The site on this target, a DUF192 domain-containing protein from an unclassified Candidatus Omnitrophota bacterium, posed a problem of mixed chemistry. Its strands presented greasy isoleucines close to lysines, aspartates and asparagines, so a binder had to cover nonpolar surface without burying polar groups unpaired.

The target sequence was: MKTYRIINIAKNTPVAERAEIAENAFSRMKGLLGRKLLNKSCALIIKPTSSIHTFFMKFPIDIAFLDKNNKILKIKHGVMPFRFISCPLGAKITIELPSGTLKASNTEIGDILAIQS

The starting binder, a 119-residue nanobody, was: QVQLVESGGGLVQAGGTLKLSCAASGSISSFNIMAWYRQAPGKQRELVASINYDGGTNYADSVKGRFTISKDNAENTLYLRMNSLKPEDTAVYYCKAYRIKDILVKTYWGQGTQVTVSS

In silico complex, binder last:
């Protein structure tokens, strides 16, 4: 499986060491099925983005929505299972991260993320 | 291929001023972010300053208030004006550019220019 590194450029902080891209809802569901947690330093990138359901999740996550320039439009910290998070206008991808990751990396709305292999 | 060439380095006394330039072989308006990094002997390369496509800037704490990053899209050049230079600013300074295409970043480095600040 190809993995990517995610870095917050302005803050000069790592966000993820092993991010995987899910290119549809099926790939997202297959990648999350049976998981009890998202490992530290891992992430799931959903491309193209959509509104997020946590109905099959068994653990909380952080969520970031990014535009075409990888600029953060919306952040949700510690989203519990059985929640719905609407996709903001202009978003192109969503990143799902272990709960607490966005705060630990000092990531804020308006920051630009580098996604690289 | 994009090429970045730094210039303007040299020897300067503490308290002095230098202006670094980074000339790009192509349009810099296509880069999402441009940045200056530096590497002192025996140390890891560190971010000094960055400038986003929308004009937003960020600075390392060690250079805030002394250094200014800017760019000129018409001249395809990134600048770093360094005031109140200290011996600890001695390093090779590198230009870096980031291009985002289809969510993935591609990065480009210059070859570096030496800045030496004497006490």
């Amino acid at each position: 499986m190809k993995t990517y590194r995610i870095i917050n450029i302005a803050k000069n902080t790592p966000v993820a060491e092993r991010a995987e891209i899910a290119e549809n809802a099926f790939s997202r569901m297959k990648g999350l099925l049976g998981r009890k947690l998202l490992n530290k330093s891992c992430a799931l990138i959903i491309k193209p983005t959509s509104s997020i359901h946590t109905f099959f999740m068994k653990f909380p996550i952080d969520i970031a929505f990014l535009d075409k320039n990888n600029k953060i439009l919306k952040i949700k910290h510690g989203v519990m299972p059985f929640r719905f998070i609407s996709c903001p206008l202009g978003a192109k991808i969503t990143i799902e991260l272990p709960s607490g990751t966005l705060k630990a990396s000092n990531t804020e709305i308006g920051d630009i993320l580098a996604i690289q292999s | 291929q994009v090429q970045l060439v730094e210039s303007g380095g040299g020897l300067v006394q503490a308290g002095g001023t230098l202006k670094l330039s980074c000339a790009a072989s192509g349009s810099i308006s296509s880069f999402n972010i441009m940045a200056w990094y530096r590497q002192a002997p025996g140390k890891q390369r560190e971010l000094v300053a960055s400038i986003n496509y929308d004009g937003g800037t960020n600075y390392a704490d060690s250079v805030k208030g002394r250094f200014t990053i800017s760019k000129d899209n018409a001249e395809n050049t990134l600048y770093l004006r360094m005031n109140s230079l200290k011996p600890e600013d001695t390093a090779v300074y590198y230009c870096k550019a980031y291009r985002i295409k289809d969510i993935l970043v591609k990065t480009y480095w210059g070859q570096g220019t030496q800045v030496t600040v004497s006490s």

Residues are numbered sequentially along each chain, not by an antibody scheme. All structures were modeled, and every verdict on binding is a prediction from those models, not a measurement. Each trial made one mutation in the baseline, meaning the best design up to that point.

Once I100T was introduced, the predicted interaction between binder and target weakened. The binder's Ile100, in CDR3, had rested against the target's Asn70, whereas threonine only grazed Lys68, Asn69 and Asn70. Nearby, the binder's Asn32 shifted its hydrogen bond to the backbone of Asn69, and its Tyr53 exchanged Asn69 for Asp67 as a partner. The smaller, more polar side chain probably gave up useful packing, and the starting design remained the baseline.

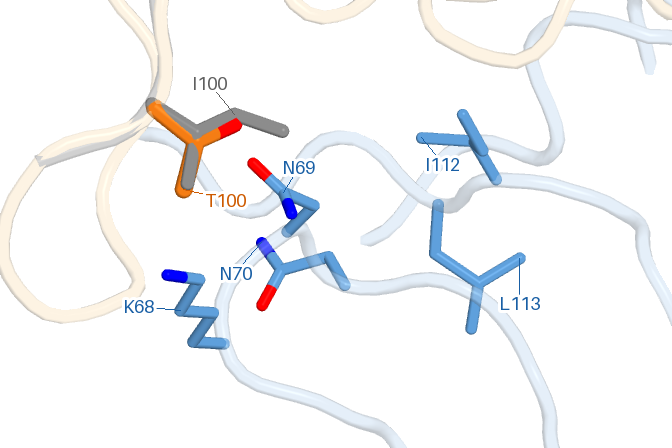
I100T beside the target's Lys68, Asn69 and Asn70, with the old side chain in gray, the new one in orange and target residues in blue. These views use one predicted model apiece and draw its polar contacts as dashes; the discussion ignores those that don't recur across predictions.

For I100P, the model indicated severely impaired binding. Proline kept no lasting contact with the target, and a new contact between the binder's Tyr98 and the target's Ala114 did not compensate. Proline also restricts the backbone and lacks an amide hydrogen, so it may have disturbed CDR3 besides losing the contact with Asn70.

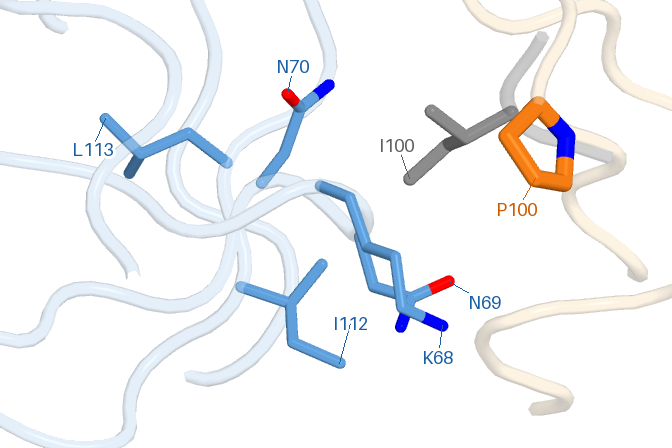
I100P with the target's Lys68, Asn69, Asn70 and Ile112.

Predicted affinity following Y53N decreased relative to the baseline. The binder's Tyr53, in CDR2, had hydrogen-bonded to the target's Asn69 while lying against both that residue and Ile112. Asparagine held on to neither. It can form hydrogen bonds, but presumably lacked the reach and broad ring that let tyrosine serve a polar and a nonpolar neighbor together.

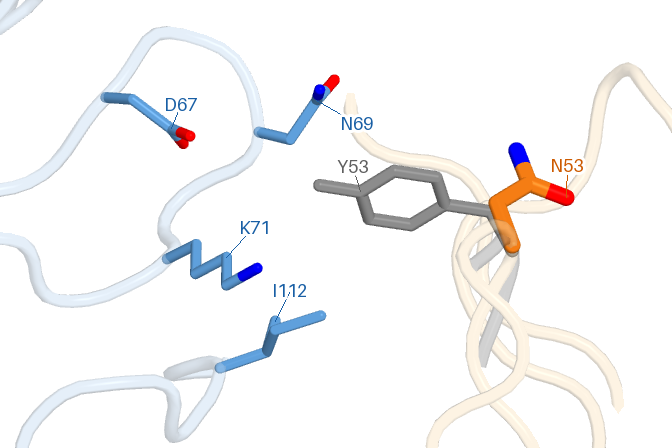
Y53N with the target's Asp67, Asn69, Lys71 and Ile112.

The I103N variant was predicted to match the baseline in strength. In CDR3, Ile103 had leaned on the target's Lys47 and Ile93 and made a backbone hydrogen bond to Asn70. Asparagine lost the Lys47 contact, kept the others, and added hydrogen bonds to Asn70 and the backbone of Asp67. Polar bonding apparently offset the lost packing, but with no net gain isoleucine stayed.

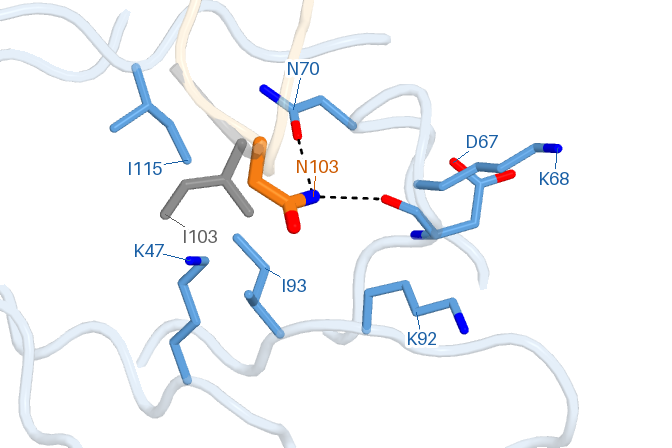
I103N among the target's Lys47, Asp67, Asn70 and Ile93.

With I100V in place, the modeled interaction weakened. Valine is branched and nonpolar like isoleucine, only one carbon smaller, and it still met the target's Asn70 and touched Asn69 too. These contacts did not explain the loss, though it suggested that nonpolar character alone was not enough here. Ile100 was retained.

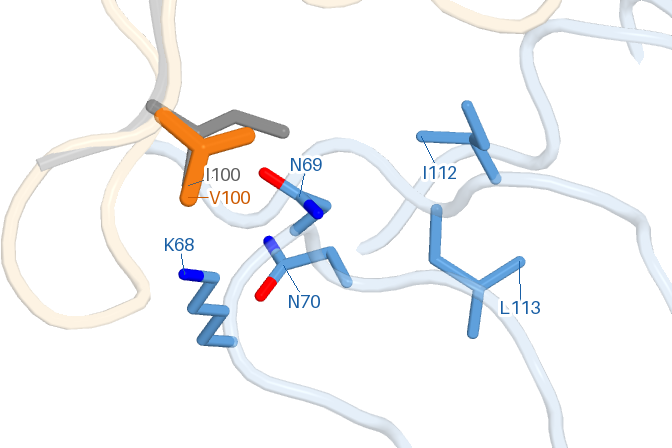
I100V next to the target's Asn69, Asn70 and Ile112.

The prediction for G56R was improved binding. Gly56, in CDR2, had made no consistent contact with the target. Arginine reached out to form a salt bridge with the target's Asp111, lay against Gly110, and hydrogen-bonded to the backbone of Ile109 and Gly110. The binder's Tyr53 also gained a hydrogen bond to the target's Lys71. A long, positively charged hydrogen-bond donor seemed well matched to an acid flanked by backbone carbonyls, and this variant became the baseline.

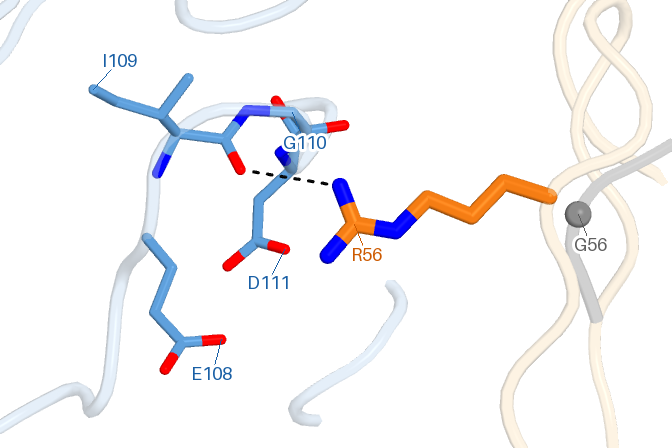
G56R with the target's Glu108, Ile109, Gly110 and Asp111.

After L104A, computed affinity fell below that of the new baseline. Leu104, in CDR3, had nestled against the target's Tyr4 and Ile115, and alanine was too short to engage either. The backbone hydrogen bond from the binder's Ile103 to Asn70 also disappeared, as did the contact of its Asn58 with Ala10. Leucine probably both covered a hydrophobic patch and steadied the loop, and it was kept.

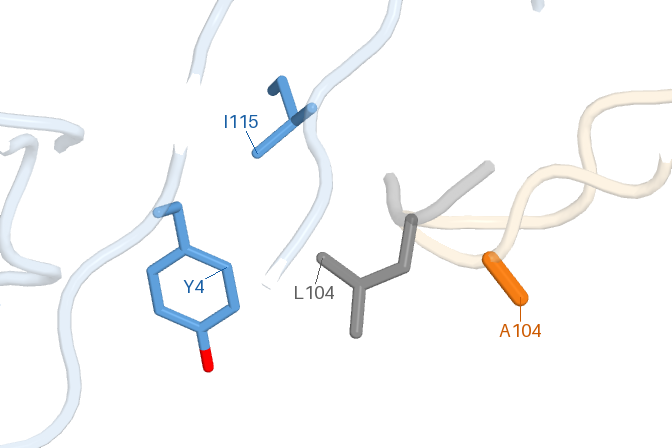
L104A opposite the target's Tyr4 and Ile115.

The D54E variant held level with the baseline in predicted strength. The binder's Asp54, in CDR2, had formed a salt bridge with the target's Lys71. Glutamate preserved it and added some packing against the lysine, while Tyr53 lost its hydrogen bond to the same residue. Either acid could apparently supply the charge, and aspartate stayed.

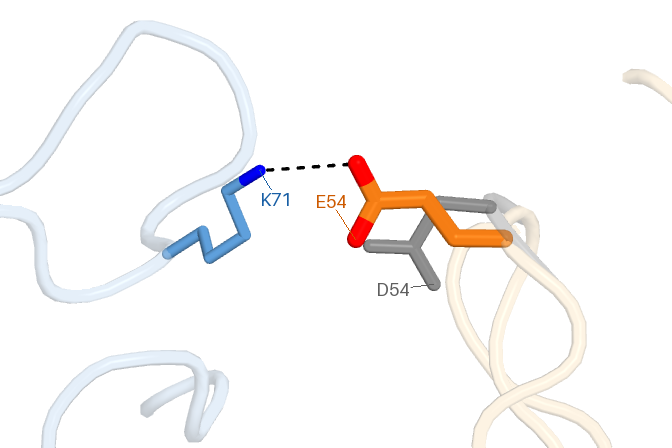
D54E facing the target's Lys71.

When V105Y was introduced, the predicted interaction was essentially unaltered. Val105, in CDR3, had contacted the target's Ala114 and Gln116 and shared a backbone-to-backbone hydrogen bond with Ile115. Tyrosine kept that bond and Ala114, traded Gln116 for Asn70 and Ile112, and hydrogen-bonded to the backbone of Asn69. The binder's Arg56 meanwhile lost its bond to Ile109. The main-chain pairing may have mattered more than the side chain, and the mutation was not carried forward.

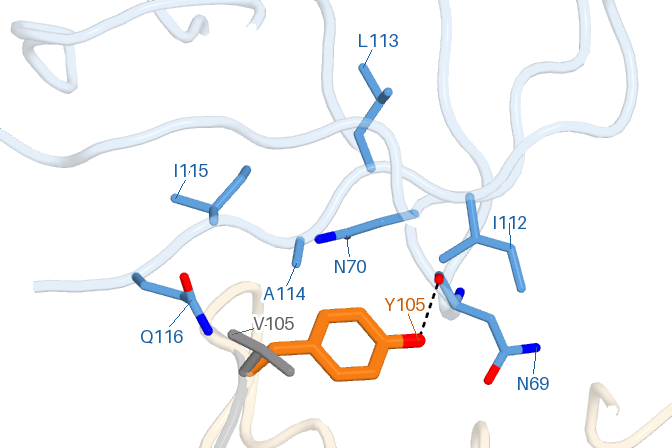
V105Y with the target's Asn69, Asn70, Ile112, Ala114, Ile115 and Gln116.

For I33A, the model gave improved binding. Ile33, in CDR1, had touched the target's Ile9 and Ile112, and alanine touched only Ile9. However, a hydrogen bond appeared between the binder's framework residue Tyr37 and the target's Asn12. One plausible reading is that isoleucine had been a little too bulky, and trimming it let the framework settle against the target. The baseline now carried I33A/G56R.

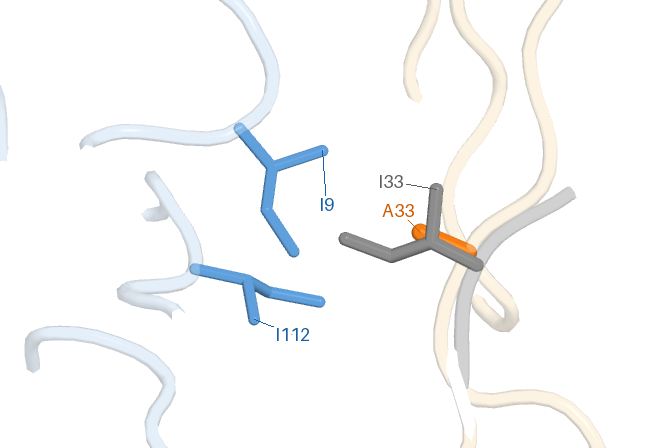
I33A beside the target's Ile9 and Ile112.

Following I100F, predicted affinity decreased against this baseline. Phenylalanine kept the contact with the target's Asn70 and spread onto Asn69, Ile112 and Ala114, while the binder's Asp102 gained a salt bridge to the target's Lys92. The contacts alone would have suggested a gain, so they did not account for the result. The flat ring may simply have fitted less comfortably than isoleucine, which stayed.

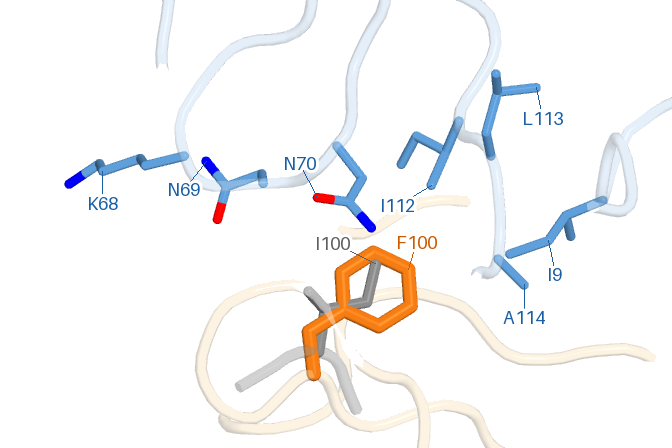
I100F with the target's Asn69, Asn70, Ile112 and Ala114.

The Y98K variant lost a great deal of predicted strength. Tyr98, in CDR3, had lain against the target's Ile9. With lysine there, the model could not place the binder on the target reliably, so no new contacts could be read. Putting a flexible, charged chain where a ring had covered a hydrophobic residue was a likely cause, although an effect on the shape of CDR3 was also possible. Tyrosine was retained.

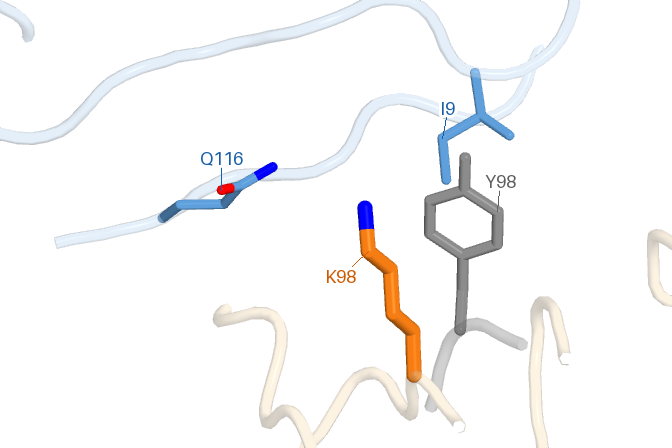
Y98K with the target's Ile9 and Gln116.

Once I103F was made, the modeled interaction persisted at about the same strength. Phenylalanine kept the contact with the target's Lys47 and the backbone hydrogen bond to Asn70, and exchanged Ile93 for Ile21 and Ile115. Isoleucine, asparagine and phenylalanine had all preserved that backbone bond, which suggested a position tolerant of different side chains. The baseline was unchanged.

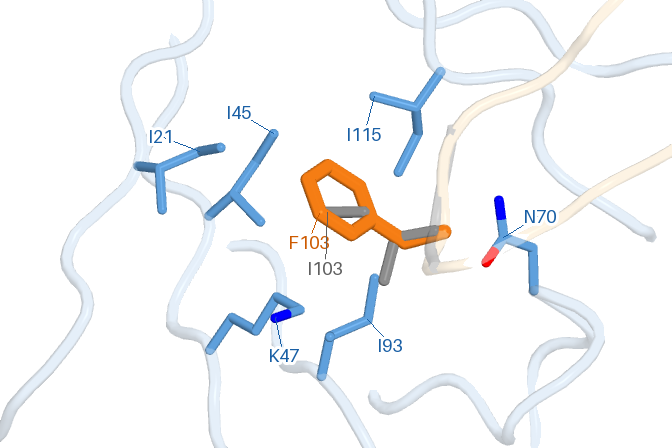
I103F among the target's Ile21, Lys47, Asn70, Ile93 and Ile115.

The model's verdict on D102V was impaired binding. Asp102, in CDR3, had formed a salt bridge with the target's Lys47, which the uncharged valine merely brushed. The binder's Arg56 also lost its hydrogen bond to the backbone of Gly110. Removing the lysine's charge partner was the most direct explanation, and aspartate was kept.

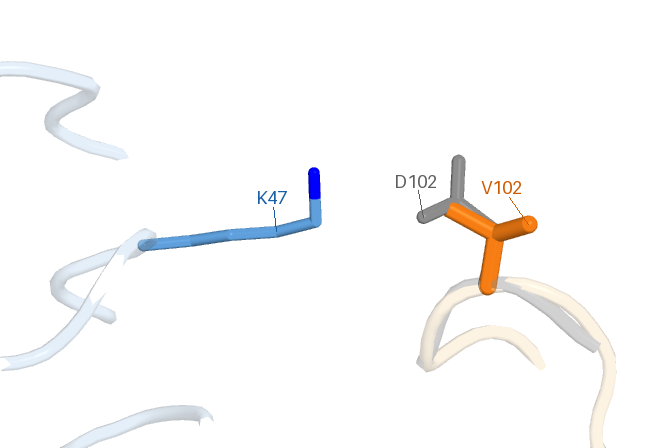
D102V next to the target's Lys47.

Predicted affinity after L104F was maintained. Like leucine, phenylalanine covered the target's Tyr4 and Ile115, and it also reached Ile21, while the binder's Arg56 lost its bond to Gly110. Taken with the alanine result, this implied that the patch needed a sizable hydrophobic side chain but offered nothing extra for a ring. Leucine stayed.

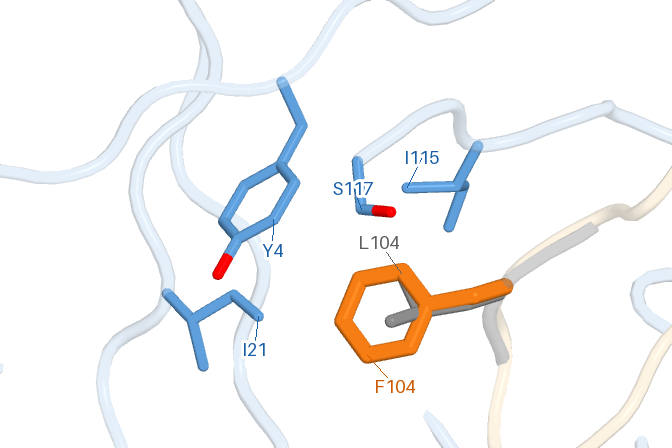
L104F against the target's Tyr4, Ile21 and Ile115.

The N58D variant kept roughly the predicted strength of the baseline. Asn58, in CDR2, had by this stage both touched the target's Ala10 and hydrogen-bonded to its backbone. Aspartate, which lacks the amide donor, kept only the touch, and the binder's Arg56 again let go of the Gly110 backbone. Neither hydrogen bond therefore appeared essential, and the mutation was not adopted.

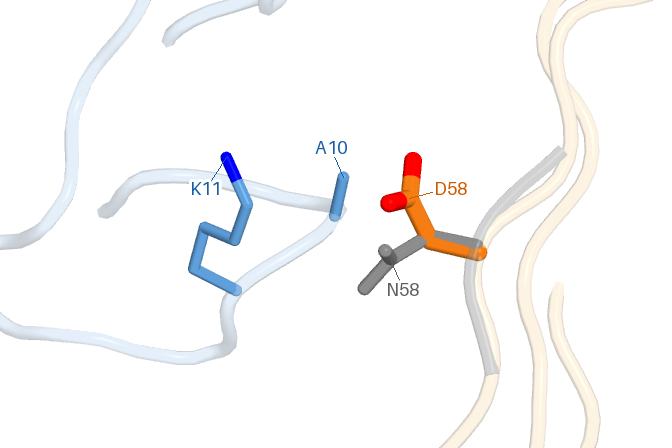
N58D near the target's Ala10 and Lys11.

With I100H introduced, the computed interaction weakened. Histidine stayed against the target's Asn70 and added a hydrogen bond to the backbone of Asn69, so the contacts again failed to explain the loss. Smaller, larger, polar and conformationally restricted replacements had all fared worse than isoleucine. Its particular size and shape probably suited this spot, or helped hold CDR3 in position.

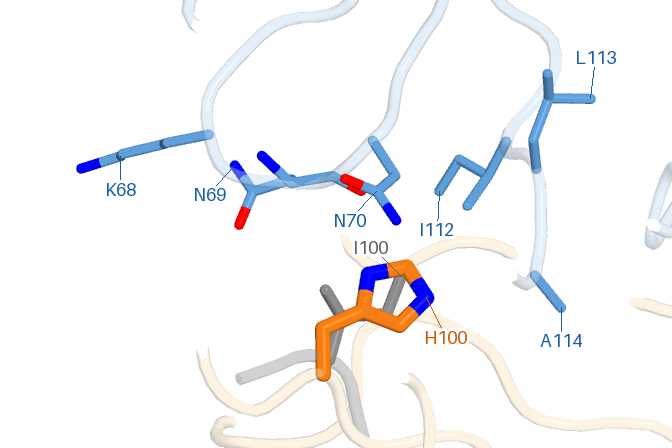
I100H with the target's Lys68, Asn69, Asn70 and Ile112.

The best design overall was I33A/G56R, which had a confidently modeled interface and was predicted to bind far better than the starting nanobody.

Its sequence was: QVQLVESGGGLVQAGGTLKLSCAASGSISSFNAMAWYRQAPGKQRELVASINYDGRTNYADSVKGRFTISKDNAENTLYLRMNSLKPEDTAVYYCKAYRIKDILVKTYWGQGTQVTVSS

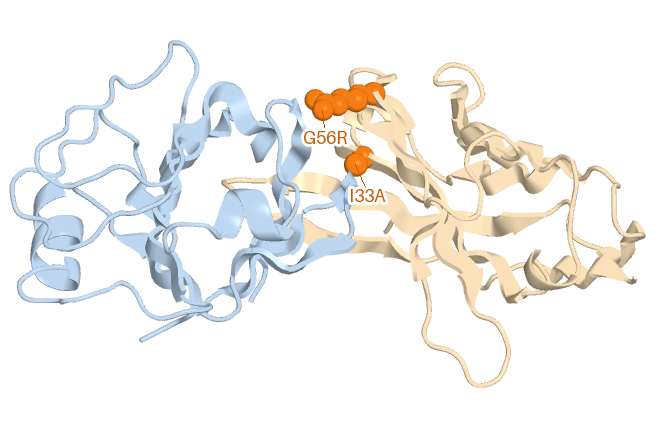
The whole final complex, with the target in pale blue, the binder in pale orange and the side chains changed by I33A/G56R as orange spheres.

The predictions favored a binder that covered this target's hydrophobic patches and paired the charges around them. CDR3 carried much of the interface, with Tyr98 on the target's Ile9, isoleucine specifically at position 100 against Asn70, and leucine or phenylalanine at 104 over Tyr4 and Ile115. Binder positions 103 and 105 accepted quite different side chains while keeping their backbone hydrogen bonds to Asn70 and Ile115. In CDR2, Tyr53 spanned the target's Asn69 and Ile112.

Among the charges, the models favored the binder's Asp102 opposite Lys47, either acid at 54 opposite Lys71, and Arg56 reaching Asp111 and the neighboring backbone. A small residue was preferred at binder position 33, where alanine came with a hydrogen bond from the framework to the target's Asn12. The changes to avoid, on these predictions, were lysine at 98 and proline at 100 above all, followed by the other replacements tried for Ile100, shortening Tyr53 or Leu104, and removing the charge at 102. Additional contacts were not in themselves a sign of better predicted binding.